Biochemist: The target is small ribosomal subunit protein bS6 from Chloroflexota: MHNYELVYILQADLDEATLAATVDSIETLIKNSKGEIVKVDRWGKRHLAYPIRKMNEGYYVFISLQLNPNEVANIKRSLGYNEQVLRYLVVRVD
The starting design is a 72-residue minibinder: MSARERRAKRLMEFASPIFFLGFSIEQLGGGRVRVEFEFDHLPEEARRRSLKIARRWAREREAEIARILEAQ

The two are predicted to dock like this:
């Protein structure tokens, strides 16, 4: 188990129900990968430093978690298939 | 927002852009980092071009990424 930080950006134009469902599905993905969520911080809508899919805003979520390094590839793959996710970053901090 | 959260946001914003969806960074110690990219969602021709760009991007920014992660 190592310490990771996950930041992901969702489409800014999601309705609240879809936003909540997407956030929940990502937390469930982490838990199903035997990860431990330490902190979840919804940074909210922010102007993007550069356009993504012609969008100038995105909804940022930060998660501090513990995860086995063997599961990182699966997390990245699953985030890649999530249509609502514009970008993600996984950082191992220890 | 904490210093760690600002650091992660800054690293995310370093990621130019339309040729990759996401990436991961691992600290290796000694001021070194490993950067890995995911392109599974792209068509094969776009994937090949994106990989070349991403490798060059990572080489050019390795020292700065390491510095940001270590937060002096």
């Amino acid at each position: 188990m190592h310490n990771y930080e996950l930041v992901y950006i969702l489409q800014a134009d999601l309705d609240e129900a879809t936003l909540a469902a997407t956030v929940d599905s990502i937390e469930t993905l982490i838990k199903n990968s035997k990860g431990e969520i330490v902190k979840v911080d919804r940074w909210g809508k922010r102007h993007l430093a550069y356009p993504i899919r012609k969008m100038n805003e995105g909804y940022y979520v930060f998660i501090s978690l513990q995860l086995n390094p063997n599961e990182v590839a699966n997390i990245k793959r699953s985030l890649g298939y999530n249509e609502q996710v514009l970008r993600y970053l996984v950082v191992r901090v220890d | 927002m904490s210093a760690r959260e600002r650091r992660a946001k800054r690293l995310m914003e370093f990621a130019s852009p339309i040729f990759f969806l996401g990436f991961s960074i691992e600290q290796l110690g000694g001021g070194r980092v490993r950067v890995e990219f995911e392109f599974d969602h792209l068509p094969e021709e776009a994937r090949r071009r994106s990989l070349k760009i991403a490798r060059r991007w990572a080489r050019e920014r390795e020292a700065e990424i390491a510095r940001i992660l270590e937060a002096q």
Where do they meet?

Structural biologist: The binder's first helix lies across the target's sheet, over V7, I9, W43 and F62. Its first strand pairs with target Y88, V90 and R92, while its second reaches target K76. The structures and binding changes I describe are computed predictions, not observations.

Biochemist: The first step is E5Q+M12R+L21F. Binder E5 forms a salt bridge with target K39, M12 rests against target V7, I9 and L89, and L21 meets target G80 and Y88. How would this variant fare against the start?

Structural biologist: Likely worse, so the start stays. The binder cannot be placed reliably. Putting a charge in M12's greasy surroundings may be costly, but the three mutations cannot be separated.

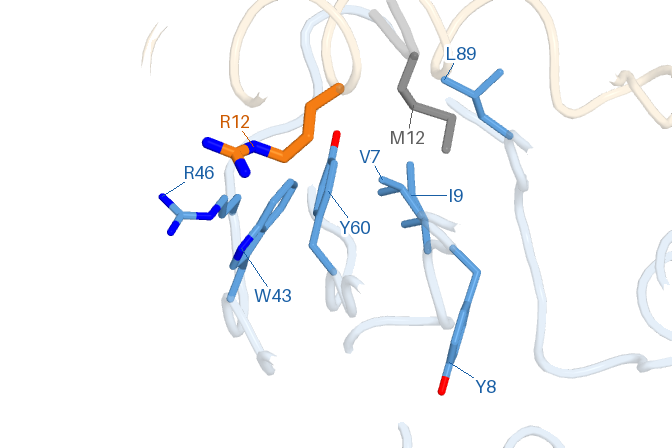
M12R laid onto the earlier design's pose near target V7, I9 and L89, with the old side chain gray, the new one orange and target residues blue. Each close-up shows one of several predicted models, with close polar atoms joined by dashes; some don't hold up in repeat predictions, and the text doesn't count them.

Biochemist: I25, on the binder's first strand, contacts target L89 and V91. Would I25M make a stronger or weaker binder?

Structural biologist: Weaker, by prediction, and its placement is uncertain. Branched isoleucine may support the paired strand better than flexible methionine.

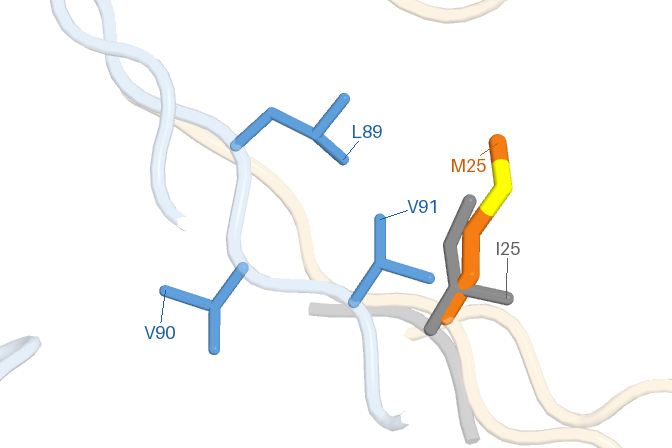
I25M beside target L89, V90 and V91.

Biochemist: K9, on the binder's first helix, leans on target W43. Is K9L harmful or helpful?

Structural biologist: It is predicted to help greatly, giving the best design so far. Leucine touches both W43 and Y60 of the target, and this aromatic patch probably prefers a nonpolar partner. Binder S16 also gains a backbone hydrogen bond to target R87.

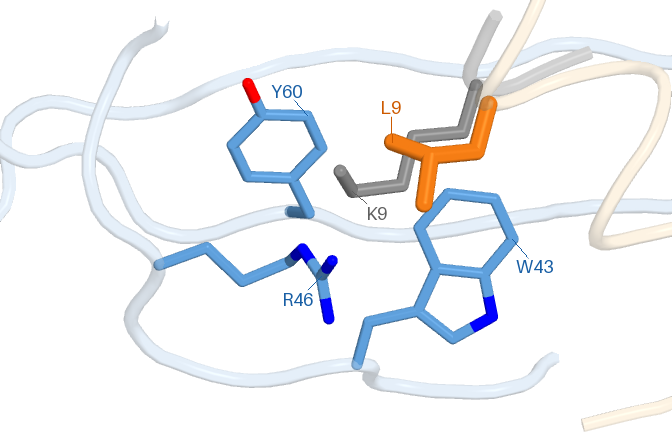
K9L beside target W43, R46 and Y60.

Biochemist: Binder E5 pairs with target K39, F23 lies against target L89, and E36 forms a salt bridge with target K76. Does binding survive E5Y+F23V+E36Y intact?

Structural biologist: No, predicted binding weakens sharply, so these are dropped. No dependable arrangement emerges. Removing two salt-bridging residues could contribute, as could shrinking F23.

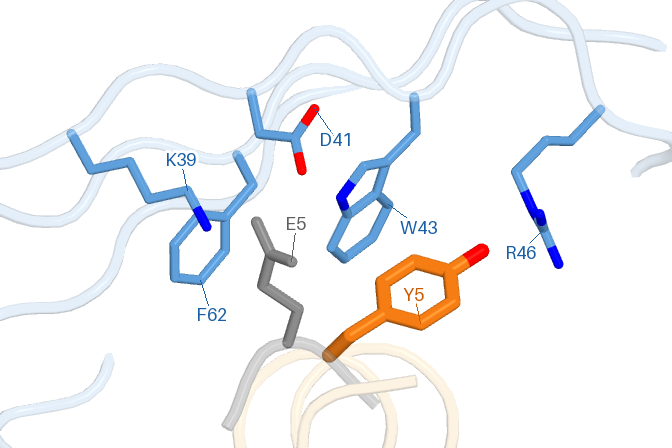
E5Y laid onto the earlier design's pose near target K39, D41, W43 and F62.

Biochemist: Binder L9 sits against target W43 and Y60. Were it changed by L9H, how would the design fare?

Structural biologist: Likely worse, so leucine stays. Histidine keeps both neighbors and adds target R46, while binder E38 loses a salt bridge to target K76. Since lysine also trails leucine, nonpolar character seems to be what counts.

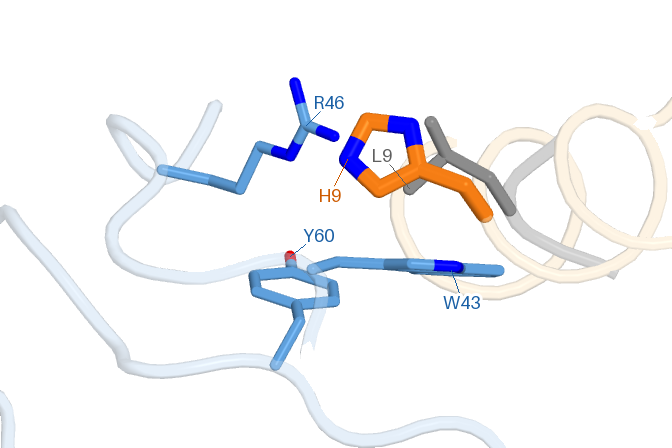
L9H beside target W43, R46 and Y60.

Biochemist: F20, in a binder loop, rests against target R87 and makes a backbone hydrogen bond to it. Would you call F20A stronger or weaker?

Structural biologist: Stronger in the predictions, and it is carried forward. Alanine keeps the hydrogen bond. Binder F19 now meets target Y50, and binder F23 shifts from target L89 to R87, so removing the ring may let the loop settle differently.

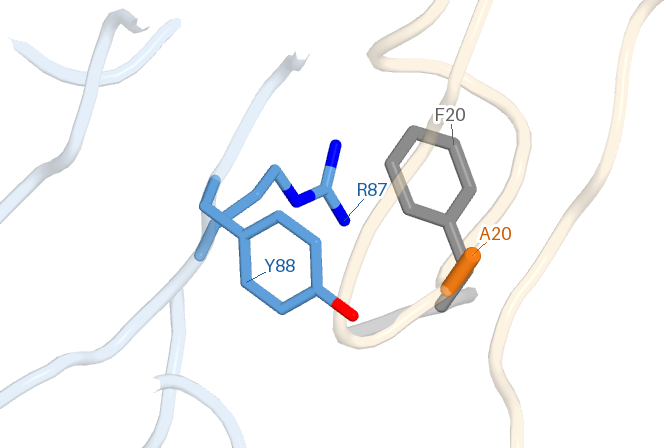
F20A beside target R87 and Y88.

Biochemist: Around that loop, binder A15 grazes target R87, F19 touches target Y50, and L21 contacts target G80 while pairing with Y88. Is A15L+F19P+L21Q harmful or helpful?

Structural biologist: Very helpful, as modelled, and all three join the best design so far. Q21 keeps those contacts and adds a hydrogen bond to the backbone of target G80. L15 and P19 only brush target L89 and R87, respectively. The new bond or a stiffer loop might help, but no single mutation can take the credit.

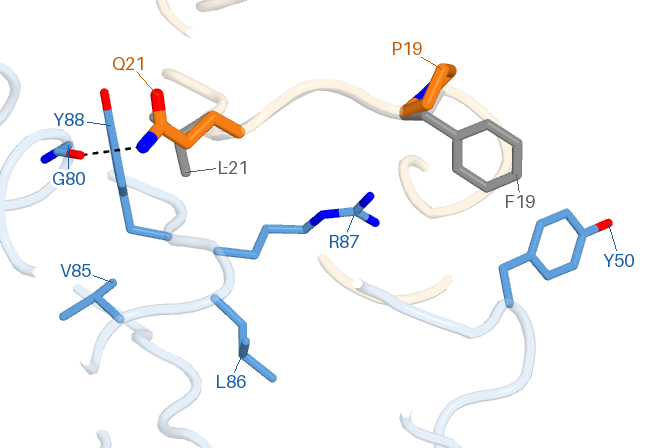
L21Q and F19P with target Y50, G80, R87 and Y88.

Biochemist: E26, on the binder's first strand, forms a salt bridge with target R92. Does binding survive E26W intact?

Structural biologist: Yes, predicted binding is about the same, so E26 stays. Tryptophan lies against R92 without the charge pairing. Either the bridge is worth little or the ring compensates.

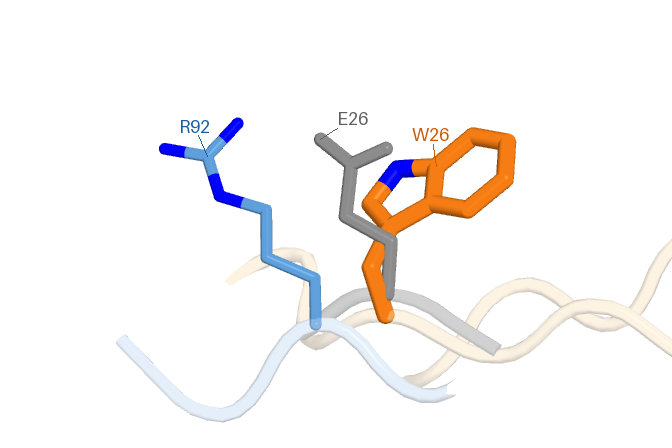
E26W beside target R92.

Biochemist: Binder Q21 has that hydrogen bond to target G80. How would Q21M fare against the best design so far?

Structural biologist: Likely on par, and Q21 remains. Methionine loses that bond but keeps the strand pairing and touches target G80, V85, L86 and Y88. Broader packing may replace the polar contact.

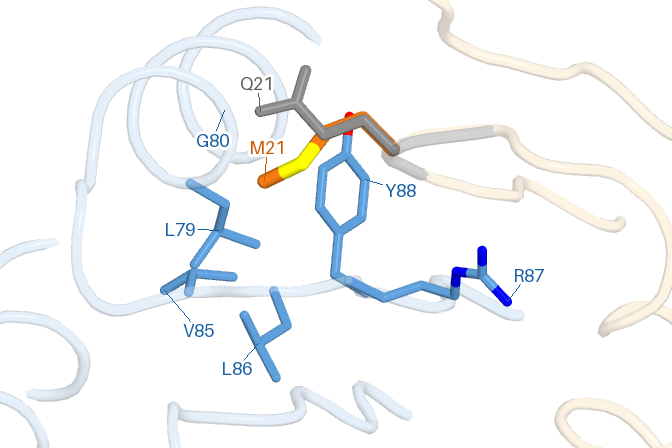
Q21M among target G80, V85, L86 and Y88.

Biochemist: Binder R4 skims the target's E5, I25 contacts target L89 and V91, and E38 has a salt bridge to target K76. Would R4L+I25Y+E38W be stronger or weaker?

Structural biologist: Much weaker, by prediction, so none is kept. L4 still makes only slight contact, Y25 loses target V91, and W38 touches K76 without a salt bridge. Either loss could matter.

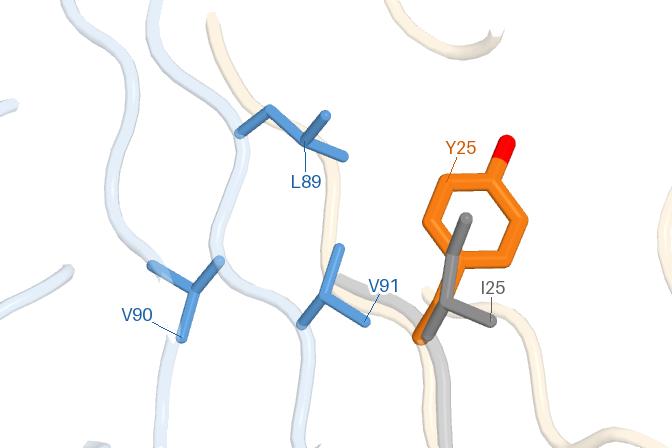
I25Y beside target L89, V90 and V91.

Biochemist: Take I25Y alone, replacing the isoleucine against target L89 and V91. Harmful or helpful?

Structural biologist: It is computed to be very harmful even alone, so I25 stays. Tyrosine keeps the backbone bonds to target V90 and R92 and here touches V91, but loses L89. With methionine also worse, this spot seems to favor isoleucine's compact, branched shape.

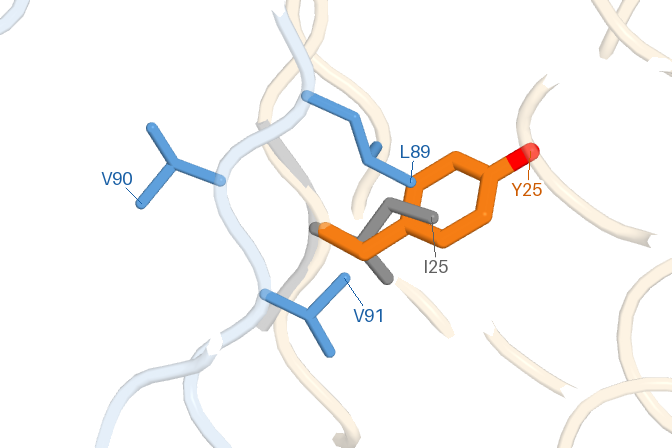
I25Y with target L89, V90 and V91.

Biochemist: H41, in a binder loop, has no lasting contact with the target. Does binding survive H41P intact?

Structural biologist: No, it is expected to weaken greatly, and H41 is retained. Proline makes no consistent contact either, so the contacts don't explain this. It may distort the binder's own backbone.

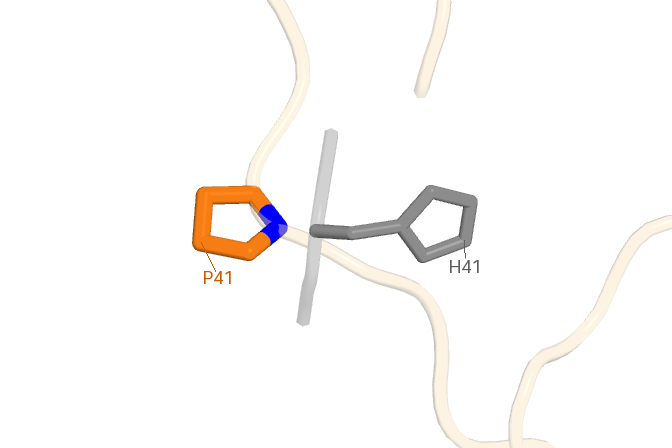
H41P, with no target residue close enough to be drawn.

Biochemist: Besides pairing with target K39, binder E5 touches target W43, F62 and the like-charged D41. How would E5Y fare alone?

Structural biologist: Likely worse, so glutamate stays. Tyrosine touches K39 and F62 but gives up the salt bridge and the W43 and D41 contacts. Those losses apparently outweigh any relief from charge repulsion.

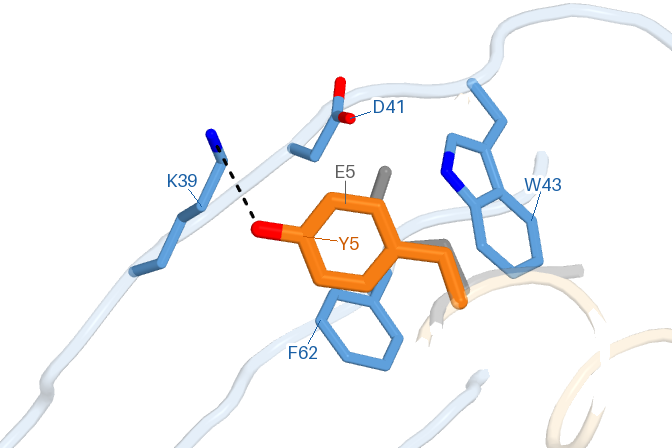
E5Y beside target K39, D41, W43 and F62.

Biochemist: M12, on the binder's first helix, nestles among target V7, I9, R87, Y88 and L89. If M12L were made, would binding be stronger or weaker?

Structural biologist: Neither; the prediction is comparable, and M12 remains. Leucine trades target Y88 for Y60 and keeps the rest, suggesting that either medium-sized nonpolar side chain fills this space.

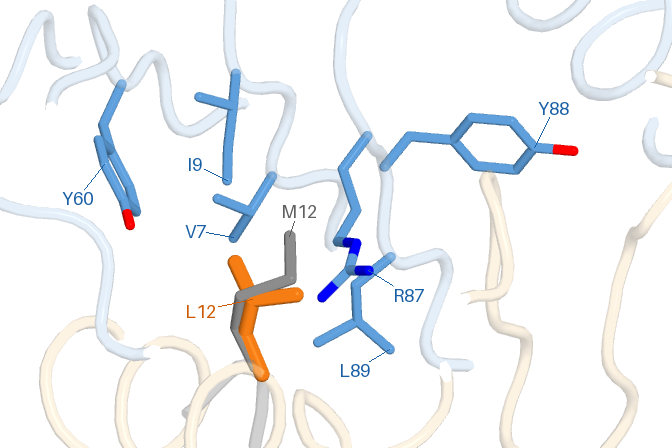
M12L among target V7, I9, Y60, R87, Y88 and L89.

Biochemist: S16, at that helix's end, makes a backbone hydrogen bond to target R87. Is S16N harmful or helpful?

Structural biologist: Harmful, as modelled, so it is dropped. Asparagine keeps that bond and adds another to R87, so the contacts don't account for the decline. Perhaps the larger side chain fits awkwardly.

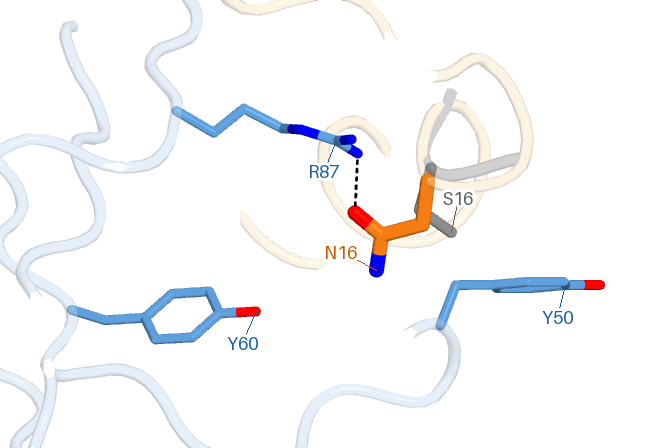
S16N beside target Y50, Y60 and R87.

Biochemist: Does binding survive S16A, at the same serine beside target R87?

Structural biologist: Yes, it is predicted to hold about level, and serine stays. The backbone bond persists, suggesting that small size matters more than the hydroxyl.

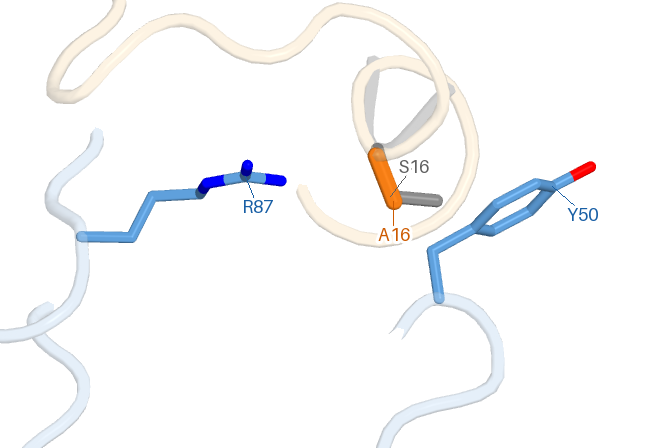
S16A beside target Y50 and R87.

Biochemist: E26D shortens the binder side chain paired with target R92. How would that fare?

Structural biologist: Likely on par, so E26 is kept. Aspartate scarcely reaches R92, while binder Q27 gains hydrogen bonds to the backbone of target R92 and V93. As with tryptophan, the salt bridge looks dispensable.

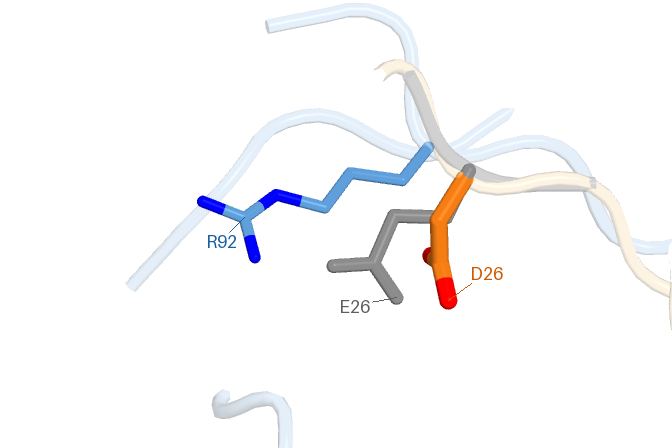
E26D beside target R92.

Biochemist: Which design is best overall?

Structural biologist: The one carrying K9L+A15L+F19P+F20A+L21Q, predicted to bind far better than the start, with a confidently modelled interface: MSARERRALRLMEFLSPIPAQGFSIEQLGGGRVRVEFEFDHLPEEARRRSLKIARRWAREREAEIARILEAQ

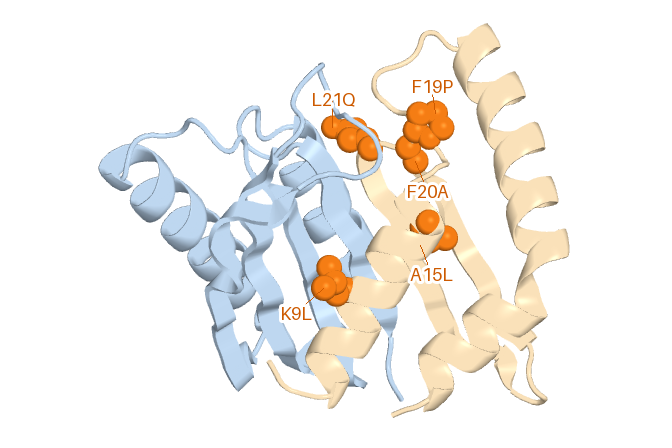
The whole final complex, with the target pale blue, the binder pale orange and side chains that differ from the start as orange spheres.

Biochemist: What does this target want from a binder?

Structural biologist: The predictions favor a helix covering its sheet and a strand pairing with its Y88, V90 and R92. On the binder's helix, they favor glutamate at 5 for target K39, leucine at 9 for target W43 and Y60, methionine or leucine at 12, and serine or alanine at 16. In the following loop, alanine beats phenylalanine at 20, while L15, P19 and Q21 are supported as a group.

On the binder's strand, they favor isoleucine at 25 against target L89 and V91. Position 21 accepts glutamine or methionine, and 26 tolerates either acid or tryptophan. They argue against lysine or histidine at 9, tyrosine at 5, asparagine at 16, methionine or tyrosine at 25, and proline at 41, even though that position makes no lasting contact with the target.